Changing an antibody Fv against a Prolixibacteraceae GIY-YIG homing endonuclease

Target, the GIY-YIG homing endonuclease: MYYSYVVYNLEHHRFHYGVCADIAKTEEAHNEGLIEETKGISPWNMVFHEAHPSKQHAIRRVIFYRTVGGQRFLKRQLHY

Starting Fv, with heavy chain (HC) and light chain (LC) each numbered sequentially: VH: QVQLVQSGAEVKKPGASVKVSCKASGYTFTDYYIHWVRQAPGQGLEWMGYIDADDGDTSYHQNFKDRVTMTRDTSISTAYMELSRLRSDDTAVYYCARSRHAHLFVSKDVIWGQGTTVTVSS VL: DIVMSQSPSSLSASVGDRVTITCKSSQSIYNSRFKIEALAWYQQKPGKSPKLLIYWASRLKSGVPDRFSGSGSGTDFTLTISSLQPEDFATYYCQQAYSGTTFGQGTKLEIK

Co-folded model of the target and the binder:
Amino acid sequence: MYYSYVVYNLEHHRFHYGVCADIAKTEEAHNEGLIEETKGISPWNMVFHEAHPSKQHAIRRVIFYRTVGGQRFLKRQLHY
Amino acid sequence: QVQLVQSGAEVKKPGASVKVSCKASGYTFTDYYIHWVRQAPGQGLEWMGYIDADDGDTSYHQNFKDRVTMTRDTSISTAYMELSRLRSDDTAVYYCARSRHAHLFVSKDVIWGQGTTVTVSS
Amino acid sequence: DIVMSQSPSSLSASVGDRVTITCKSSQSIYNSRFKIEALAWYQQKPGKSPKLLIYWASRLKSGVPDRFSGSGSGTDFTLTISSLQPEDFATYYCQQAYSGTTFGQGTKLEIK
């Protein structure tokens, strides 16, 4: 089981998108500074994730998150 | 310098409509929501609704849903609130306020307009 | 709507006093997605727009004096002014943004 996920730093209004196998461990890794792209600021909250049958599906979903349509979709999901 | 500048005071009769403008400057208008809040004389603050400056999506409080219309014009970075079928108890100061999020209108990036006095009298 | 109840409705105090204003919500306003209390405190003076003092229940807005502090969680919240100054006499509002937006009825702080 693979996940496409979104972590968000509320104070700095910063997003990071990725793929993982374990949501809780990945959120922890972001907050422990173990992931280079998010190192240096904290906290990071796992605000959204979706399950996929394969890593490839999850990767394609992260690509979608970065499109204009994906950003619009996430905006709708996150402000509730 | 981030600011919201609202249109001037209005005097209206019952049954009329009023349209208040809120012009944004000093930031990217489409990155934020505009909320509308009113305050009757001697009363507290009452939230009316919001508009997403980016796509024009709105949400209205149930008390105003059938009488309020919120719009925006991204070419001039301006939001509008129109209230129809005015009554004397609509007399209030009307504020616009900026927020990064629709539902986190408690964040540090909130900026308020100066307010627009609307008086409804016969 | 989530009802926000402030206490007291009005308060008389002297410069230098410590003041506590409370705000109670009709349900929890903890946002588990963002891990914050969806509560703000505003100061408003006559004829002026509200000024944000405290966001996410306890975070001090930049430029606000540190004699202001906020605390609380879930349903019970407190604004404290540790030593009143002449410019602090105003009306104070709490606001929730967990579900829609609601303000408390206000607390008028007057000079004794």

All structures and effects on binding here are computed predictions, not measurements.

1. How would you rate HC Asp52Glu, HC Asp54Gln and LC Lys35Gln together? In CDR-H2, Asp52 forms a salt bridge with target Lys75, which Asp54 grazes. In CDR-L1, Lys35 pairs with target Glu27 and rests on target Asn45.

Result: Most likely harmful to predicted binding. HC Glu52 keeps its bridge, but HC Tyr33 leaves target Lys75, and LC Gln35 only hydrogen-bonds to target Asn45. The losses may outweigh a new bridge from HC Asp55 to target Arg72.

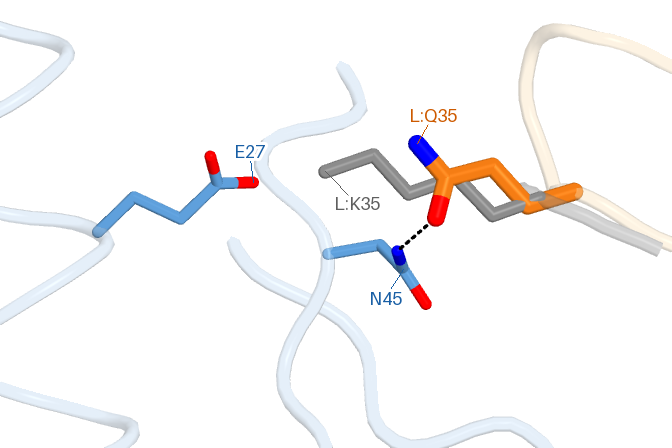
LC Lys35Gln beside target Glu27 and Asn45, with the old side chain gray, the new one orange and target residues blue. The close-ups each come from a single predicted structure, whose polar contacts are dashed; only those that persist from model to model count as bonds in the text.

2. True or false: HC Ala102Asn, LC Lys35Ser and LC Trp56Gln together alter binding very little? Ala102 in CDR-H3 has no stable contact, Lys35 pairs with target Glu27, and Trp56 in CDR-L2 covers target Leu10 and Glu11.

Result: True, as modelled, so the start remains the running best. HC Asn102 meets target Tyr80, LC Ser35 hydrogen-bonds to target Asn45, and LC Gln56 hardly reaches the target. The lost bridge and ring seem either dispensable or offset by the new contacts.

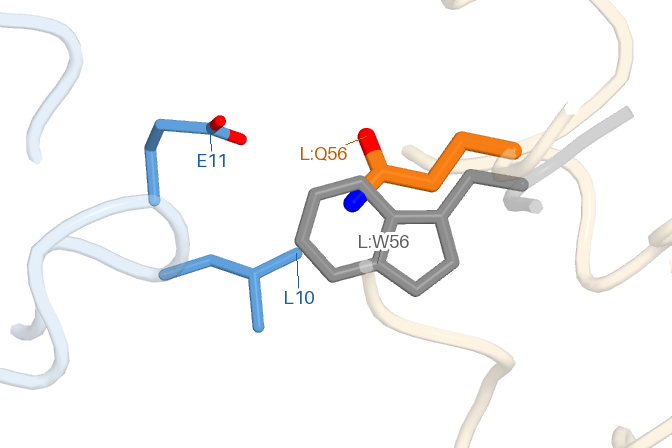
LC Trp56Gln beside target Leu10 and Glu11.

3. Is binding better after HC Asp54Tyr with LC Lys35Leu, Ile36Phe and Trp56Asp, or not? HC Asp54 grazes target Lys75, LC Lys35 pairs with target Glu27, and LC Ile36 and Trp56 both lie against target Leu10.

Result: No, it is predicted to be far worse. The antibody cannot be placed reliably, so contacts offer no explanation. An aspartate near target Leu10 and the acidic Glu11 is one possible liability.

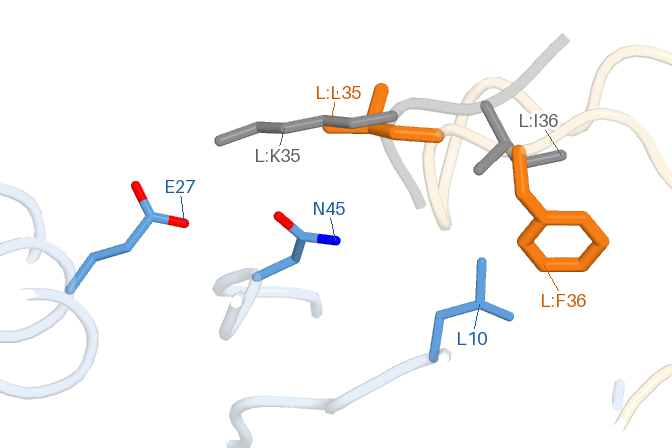
LC Lys35Leu and Ile36Phe with target Leu10, Glu27 and Asn45.

4. Do HC Tyr33Trp, Asp52Gln and Arg100Trp with LC Trp56Tyr tend to improve or spoil binding? HC Tyr33 (CDR-H1) and Asp52 hold target Lys75, HC Arg100 (CDR-H3) leans on target His13, and LC Trp56 covers target Leu10 and Glu11.

Result: They tend to spoil predicted binding. HC Trp100 gains hydrogen bonds to target Tyr8 and His13, HC Trp33 moves to target Tyr80, and LC Tyr56 keeps target Leu10. Neutral HC Gln52 loses the salt bridge, plausibly costing more than these contacts return.

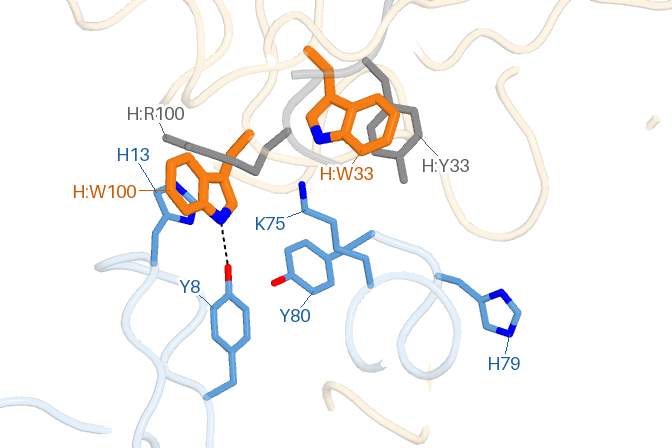
HC Arg100Trp and Tyr33Trp with target Tyr8, His13, Lys75 and Tyr80.

5. If HC Tyr50Glu, HC Asp54Ala and LC Phe34Ile were made, would binding suffer? In CDR-H2, Tyr50 and Asp54 skim target His79 and Lys75 respectively. In CDR-L1, Phe34 nestles against target Tyr8, Leu10 and Val47, its backbone hydrogen-bonded to target Asn45.

Result: Yes, predicted binding suffers greatly, and no dependable binding orientation emerges. Isoleucine may cover the hydrophobic patch less well than a flat ring, though the heavy-chain changes could also be responsible.

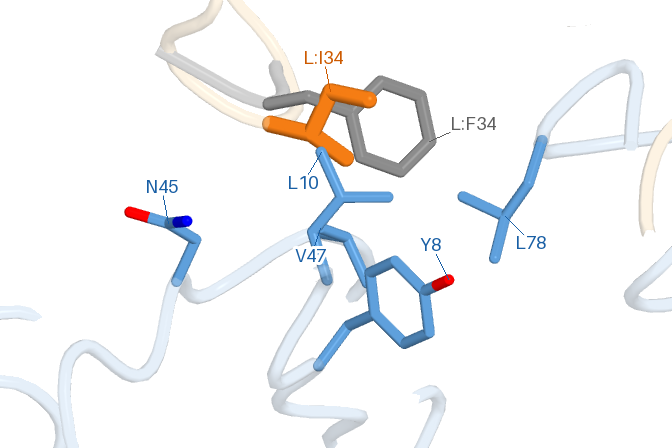
LC Phe34Ile with target Tyr8, Leu10, Asn45, Val47 and Leu78.

6. Which should bind more tightly, the running best or a design with HC Asp54Glu, His101Leu and Ala102Pro plus LC Arg33Ala? HC His101 hydrogen-bonds to target Tyr8, while HC Asp54 and Ala102 touch little. LC Arg33 (CDR-L1) hydrogen-bonds to the backbone of target Val47 and Gln77 and lies along target Leu78.

Result: The running best, by prediction. HC Leu101 and Pro102 reach target Tyr80, but HC Glu54 has no steady partner and LC Ala33 cannot make arginine's hydrogen bonds, a likely cost.

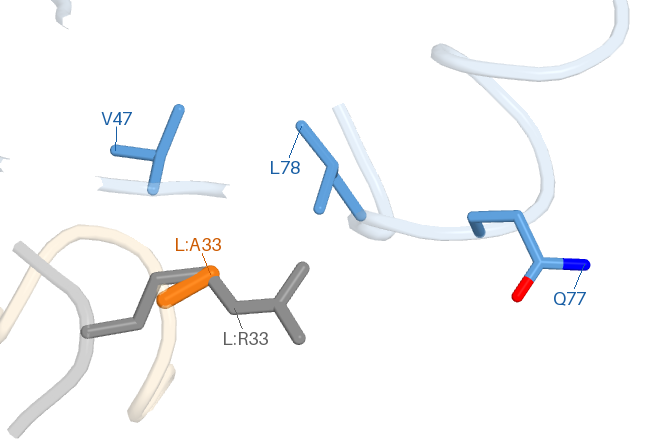
LC Arg33Ala with target Val47, Gln77 and Leu78.

7. How would you rate HC Asp57Tyr and His103Phe with LC Arg59Lys and Ala97Ser? His103 (CDR-H3) touches target His79 and Tyr80, hydrogen-bonding to the former's backbone. Arg59 (CDR-L2) pairs with target Glu11. Asp57 (CDR-H2) and Ala97 (CDR-L3) lack stable contacts.

Result: Most likely beneficial to predicted binding, and this becomes the running best. HC Tyr57 lies against target Arg76, which gains salt bridges from HC Asp52 and Asp55. HC Phe103 stays on target His79, while LC Lys59 and Ser97 hold nothing steadily. Surrounding the target arginine with a ring and acids may explain the gain, but no change is isolated.

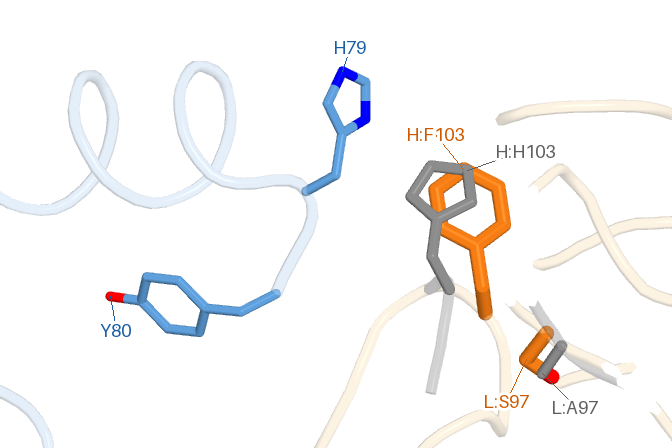
HC His103Phe and LC Ala97Ser with target His79 and Tyr80.

8. True or false: HC His101Ile with LC Phe34Thr, Lys35Thr and Trp56Lys makes little difference? HC His101 contacts target Tyr8 and Tyr80. The LC residues together cover target Tyr8, Leu10, Glu11, Glu27, Asn45 and Val47.

Result: False; computed binding deteriorates sharply. There is no trustworthy placement from which to read contacts. As in design 5, LC Phe34 is replaced, which suggests, without proving, that its ring matters.

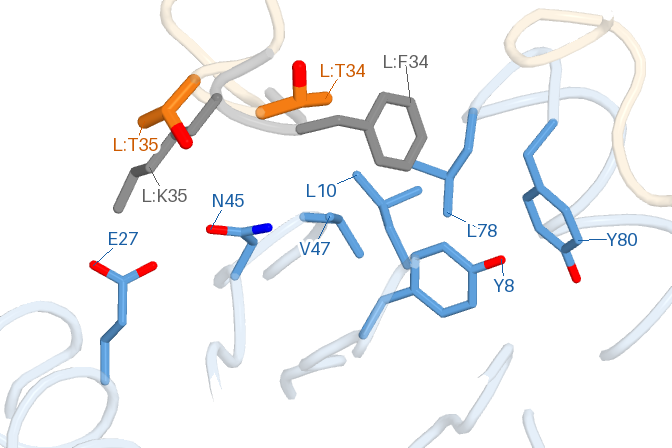
LC Phe34Thr and Lys35Thr, overlaid on the earlier design's pose, with target Tyr8, Leu10, Glu27, Asn45 and Val47.

9. Is binding better after HC Ala102Pro with LC Asn31Asp and Lys59Arg, or not? HC Ala102 brushes target His79 and Tyr80. Neither LC Asn31 (CDR-L1) nor LC Lys59 has a lasting contact.

Result: No, it is modelled as worse. HC Pro102 settles on target His79, LC Asp31 finds no partner, and LC Arg59 only grazes target Glu11. HC Tyr33 and His101 both release target Tyr80, which may account for the decline.

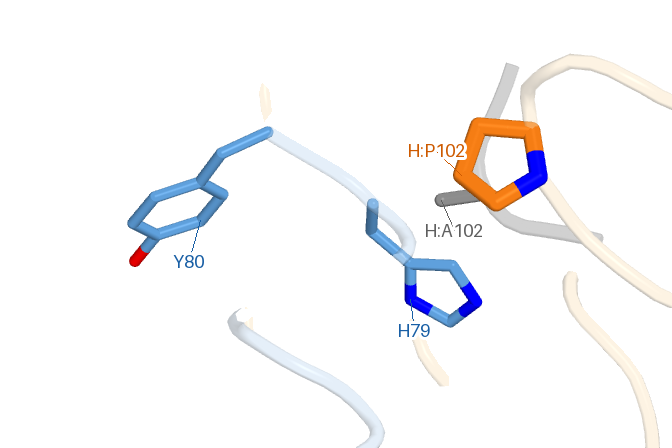
HC Ala102Pro with target His79 and Tyr80.

10. Do HC His101Pro and Ala102Pro with LC Trp56Val tend to improve or spoil binding? HC His101 hydrogen-bonds to target Tyr8 and touches target Tyr80, which HC Ala102 brushes. LC Trp56 covers target Leu10 and Glu11.

Result: They tend to improve predicted binding, and all carry forward. HC Pro101 meets target Lys75, HC Pro102 meets target Leu78, and HC Phe103 moves onto target Tyr8 and Leu10. LC Val56 retains target Leu10. Proline restricts the backbone, so the pair may shape CDR-H3 to present its phenylalanine. HC Pro102 without the neighboring proline appears in losing designs 6 and 9.

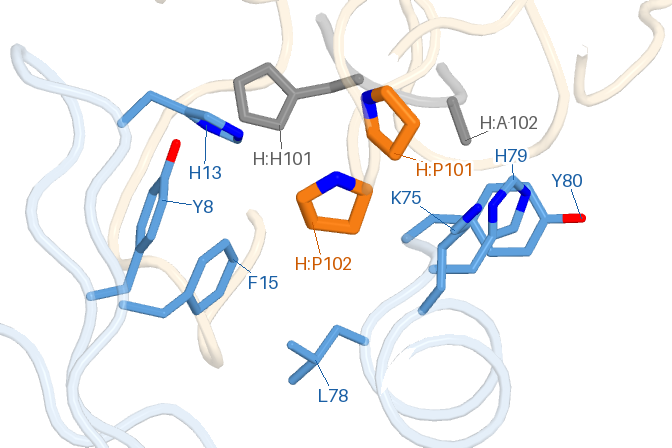
HC His101Pro and Ala102Pro with target Tyr8, Lys75, Leu78 and Tyr80.

11. If HC Pro102Ala and LC Ser32Lys, Val56Trp and Ser97Ala were made, would binding suffer? HC Pro102 rests on target Leu78 and LC Val56 on target Leu10. LC Ser97 skims target Tyr80, and LC Ser32 (CDR-L1) has no steady partner.

Result: Yes, binding is expected to suffer. The new LC residues make much the same contacts as the old, but HC Ala102 loses target Leu78, and target Glu11 loses hydrogen bonds from HC Lys108 and LC Tyr55. A looser CDR-H3 may contribute.

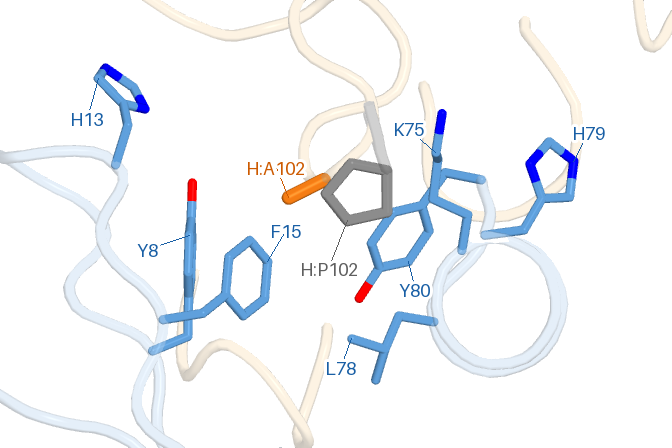
HC Pro102Ala with target Tyr8, Phe15, Leu78 and Tyr80.

12. Which should bind more tightly, the running best or a design with HC Asp52Gln, LC Arg33Tyr and LC Tyr55Lys? HC Asp52 bridges target Lys75 and Arg76, LC Arg33 grips the target backbone at Val47 and Gln77, and LC Tyr55, a framework residue, hydrogen-bonds to target Glu11.

Result: The running best, by a wide predicted margin. The antibody shifts. HC Gln52 hydrogen-bonds to target Lys75 and LC Tyr33 to target Gln77, while LC Lys55 disengages. Salt bridges vanish at both HC 52 and HC 54, probably a substantial part of the loss.

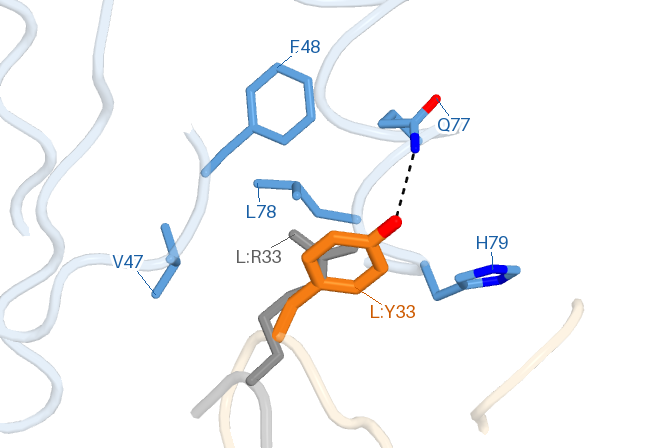
LC Arg33Tyr with target Val47, Gln77 and Leu78.

13. How would you rate HC Tyr57Asp, Pro101His and Pro102Ala with LC Lys59Arg, all returns to starting residues? The HC residues lie against target Arg76, Lys75 and Leu78 respectively, and LC Lys59 now pairs with target Glu11.

Result: Most likely harmful, as computed. LC Arg59 keeps the bridge and HC His101 regains target Tyr8, but HC Asp57 and Ala102 touch little. HC Phe103 leaves target Tyr8 and HC Asp54 loses its salt bridges, consistent with the prolines supporting the wider interface.

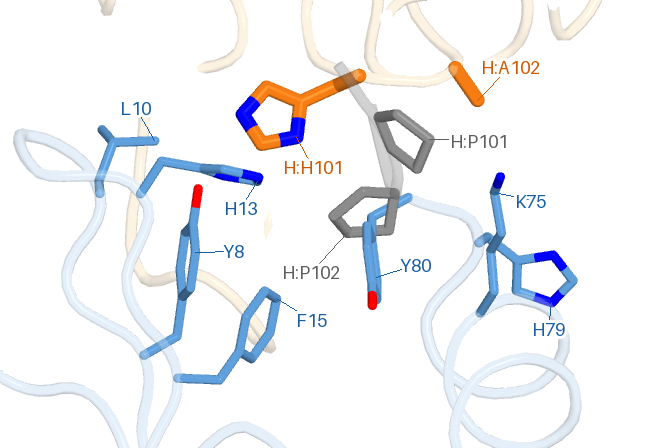
HC Pro101His and Pro102Ala with target Tyr8, Lys75, His79 and Tyr80.

14. True or false: LC Ile29Leu, Asn31Asp and Lys59Arg together alter binding very little? In CDR-L1, Ile29 has no stable target contact and Asn31 grazes target Tyr80. LC Lys59 pairs with target Glu11.

Result: False; predicted binding improves, giving a new running best. LC Asp31 lies against target Tyr80, LC Arg59 keeps the bridge, and LC Leu29 remains unengaged. LC Arg33 trades the backbone of target Val47 for that of Leu78. These small shifts do not clearly explain the gain. Two of the changes also occur in losing design 9, so context probably matters.

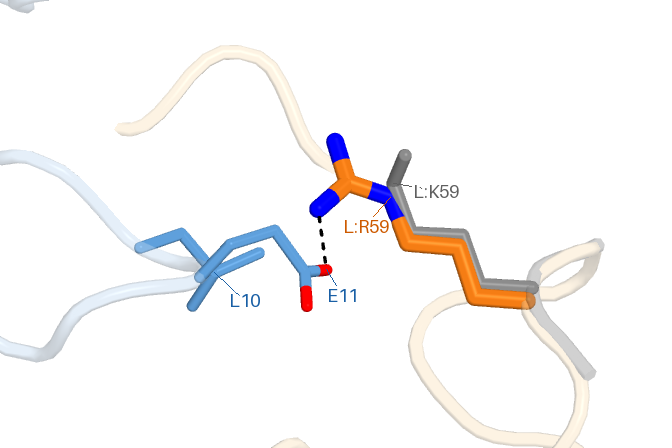
LC Lys59Arg with target Leu10 and Glu11.

15. Is binding better after HC Asp52Tyr, HC Asp54Glu and LC Val56Ile, or not? HC Asp52 bridges target Lys75 and Arg76, HC Asp54 bridges target Arg72 and Lys75, and LC Val56 touches target Leu10.

Result: No, the prediction is far worse. LC Ile56 keeps its contact and HC Tyr52 hydrogen-bonds to target Lys75, but HC Glu54 bridges only target Arg72. Poorer charge pairing with this basic helix is the likely cause.

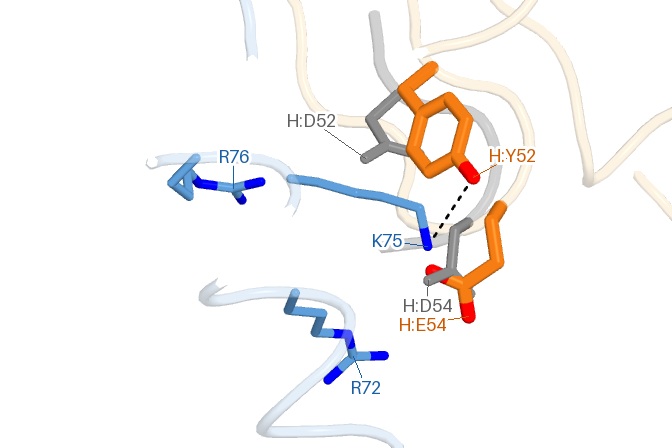
HC Asp52Tyr and Asp54Glu with target Arg72, Lys75 and Arg76.

16. Do HC Phe103Val, HC Val106Met and LC Ser97Arg tend to improve or spoil binding? In CDR-H3, Phe103 spans target Tyr8, Leu10 and Tyr80. HC Val106 also rests on target Tyr80, which LC Ser97 skims.

Result: They tend to spoil modelled binding. HC Val103 and LC Arg97 hold nothing steadily, HC Met106 only brushes target Tyr8 and His13, and LC Asp31 loses target Tyr80. Valine is probably too small to fill the ring's place.

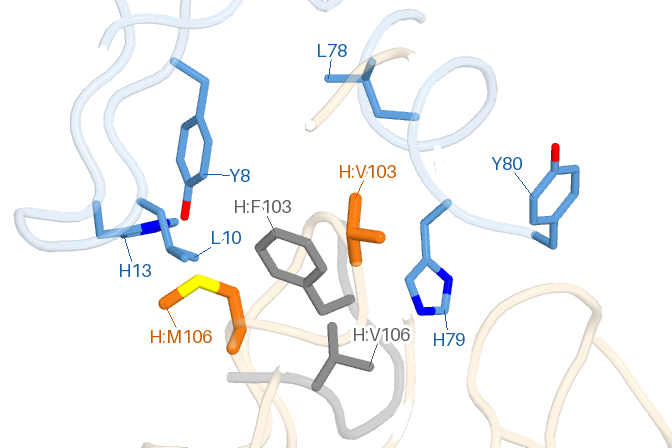
HC Phe103Val and Val106Met with target Tyr8, Leu10, His13 and Tyr80.

Design 14 is the overall best, with far better predicted binding than the start. It carries HC Asp57Tyr, His101Pro, Ala102Pro and His103Phe, and LC Ile29Leu, Asn31Asp, Trp56Val and Ala97Ser.

Its sequence: VH: QVQLVQSGAEVKKPGASVKVSCKASGYTFTDYYIHWVRQAPGQGLEWMGYIDADDGYTSYHQNFKDRVTMTRDTSISTAYMELSRLRSDDTAVYYCARSRPPFLFVSKDVIWGQGTTVTVSS VL: DIVMSQSPSSLSASVGDRVTITCKSSQSLYDSRFKIEALAWYQQKPGKSPKLLIYVASRLKSGVPDRFSGSGSGTDFTLTISSLQPEDFATYYCQQSYSGTTFGQGTKLEIK

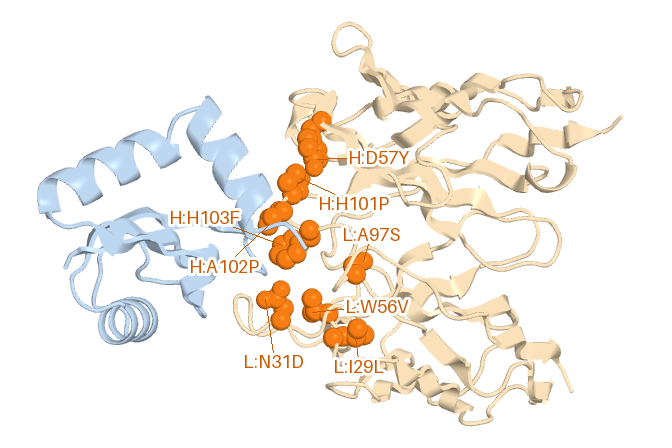
The final complex, target pale blue and binder pale orange, with side chains that differ from the start as orange spheres.

The predictions favor aspartates at HC 52, 54 and 55 facing target Arg72, Lys75 and Arg76, with HC Tyr57 alongside. They favor aromatic rings at HC 103 and LC 34 over the patch formed by target Tyr8, Leu10, Val47, Leu78 and Tyr80, together with paired prolines at HC 101 and 102. They also favor HC Lys108, LC Tyr55 and LC Arg59 as partners for target Glu11, and LC Arg33 as a hydrogen-bond donor to the target backbone. At LC 56, a modest hydrophobic side chain appears sufficient.

They argue against replacing HC Asp52, LC Arg33 or LC Phe34, shrinking HC Phe103, or breaking up the proline pair. Because every design combines several changes, each of these preferences remains an inference.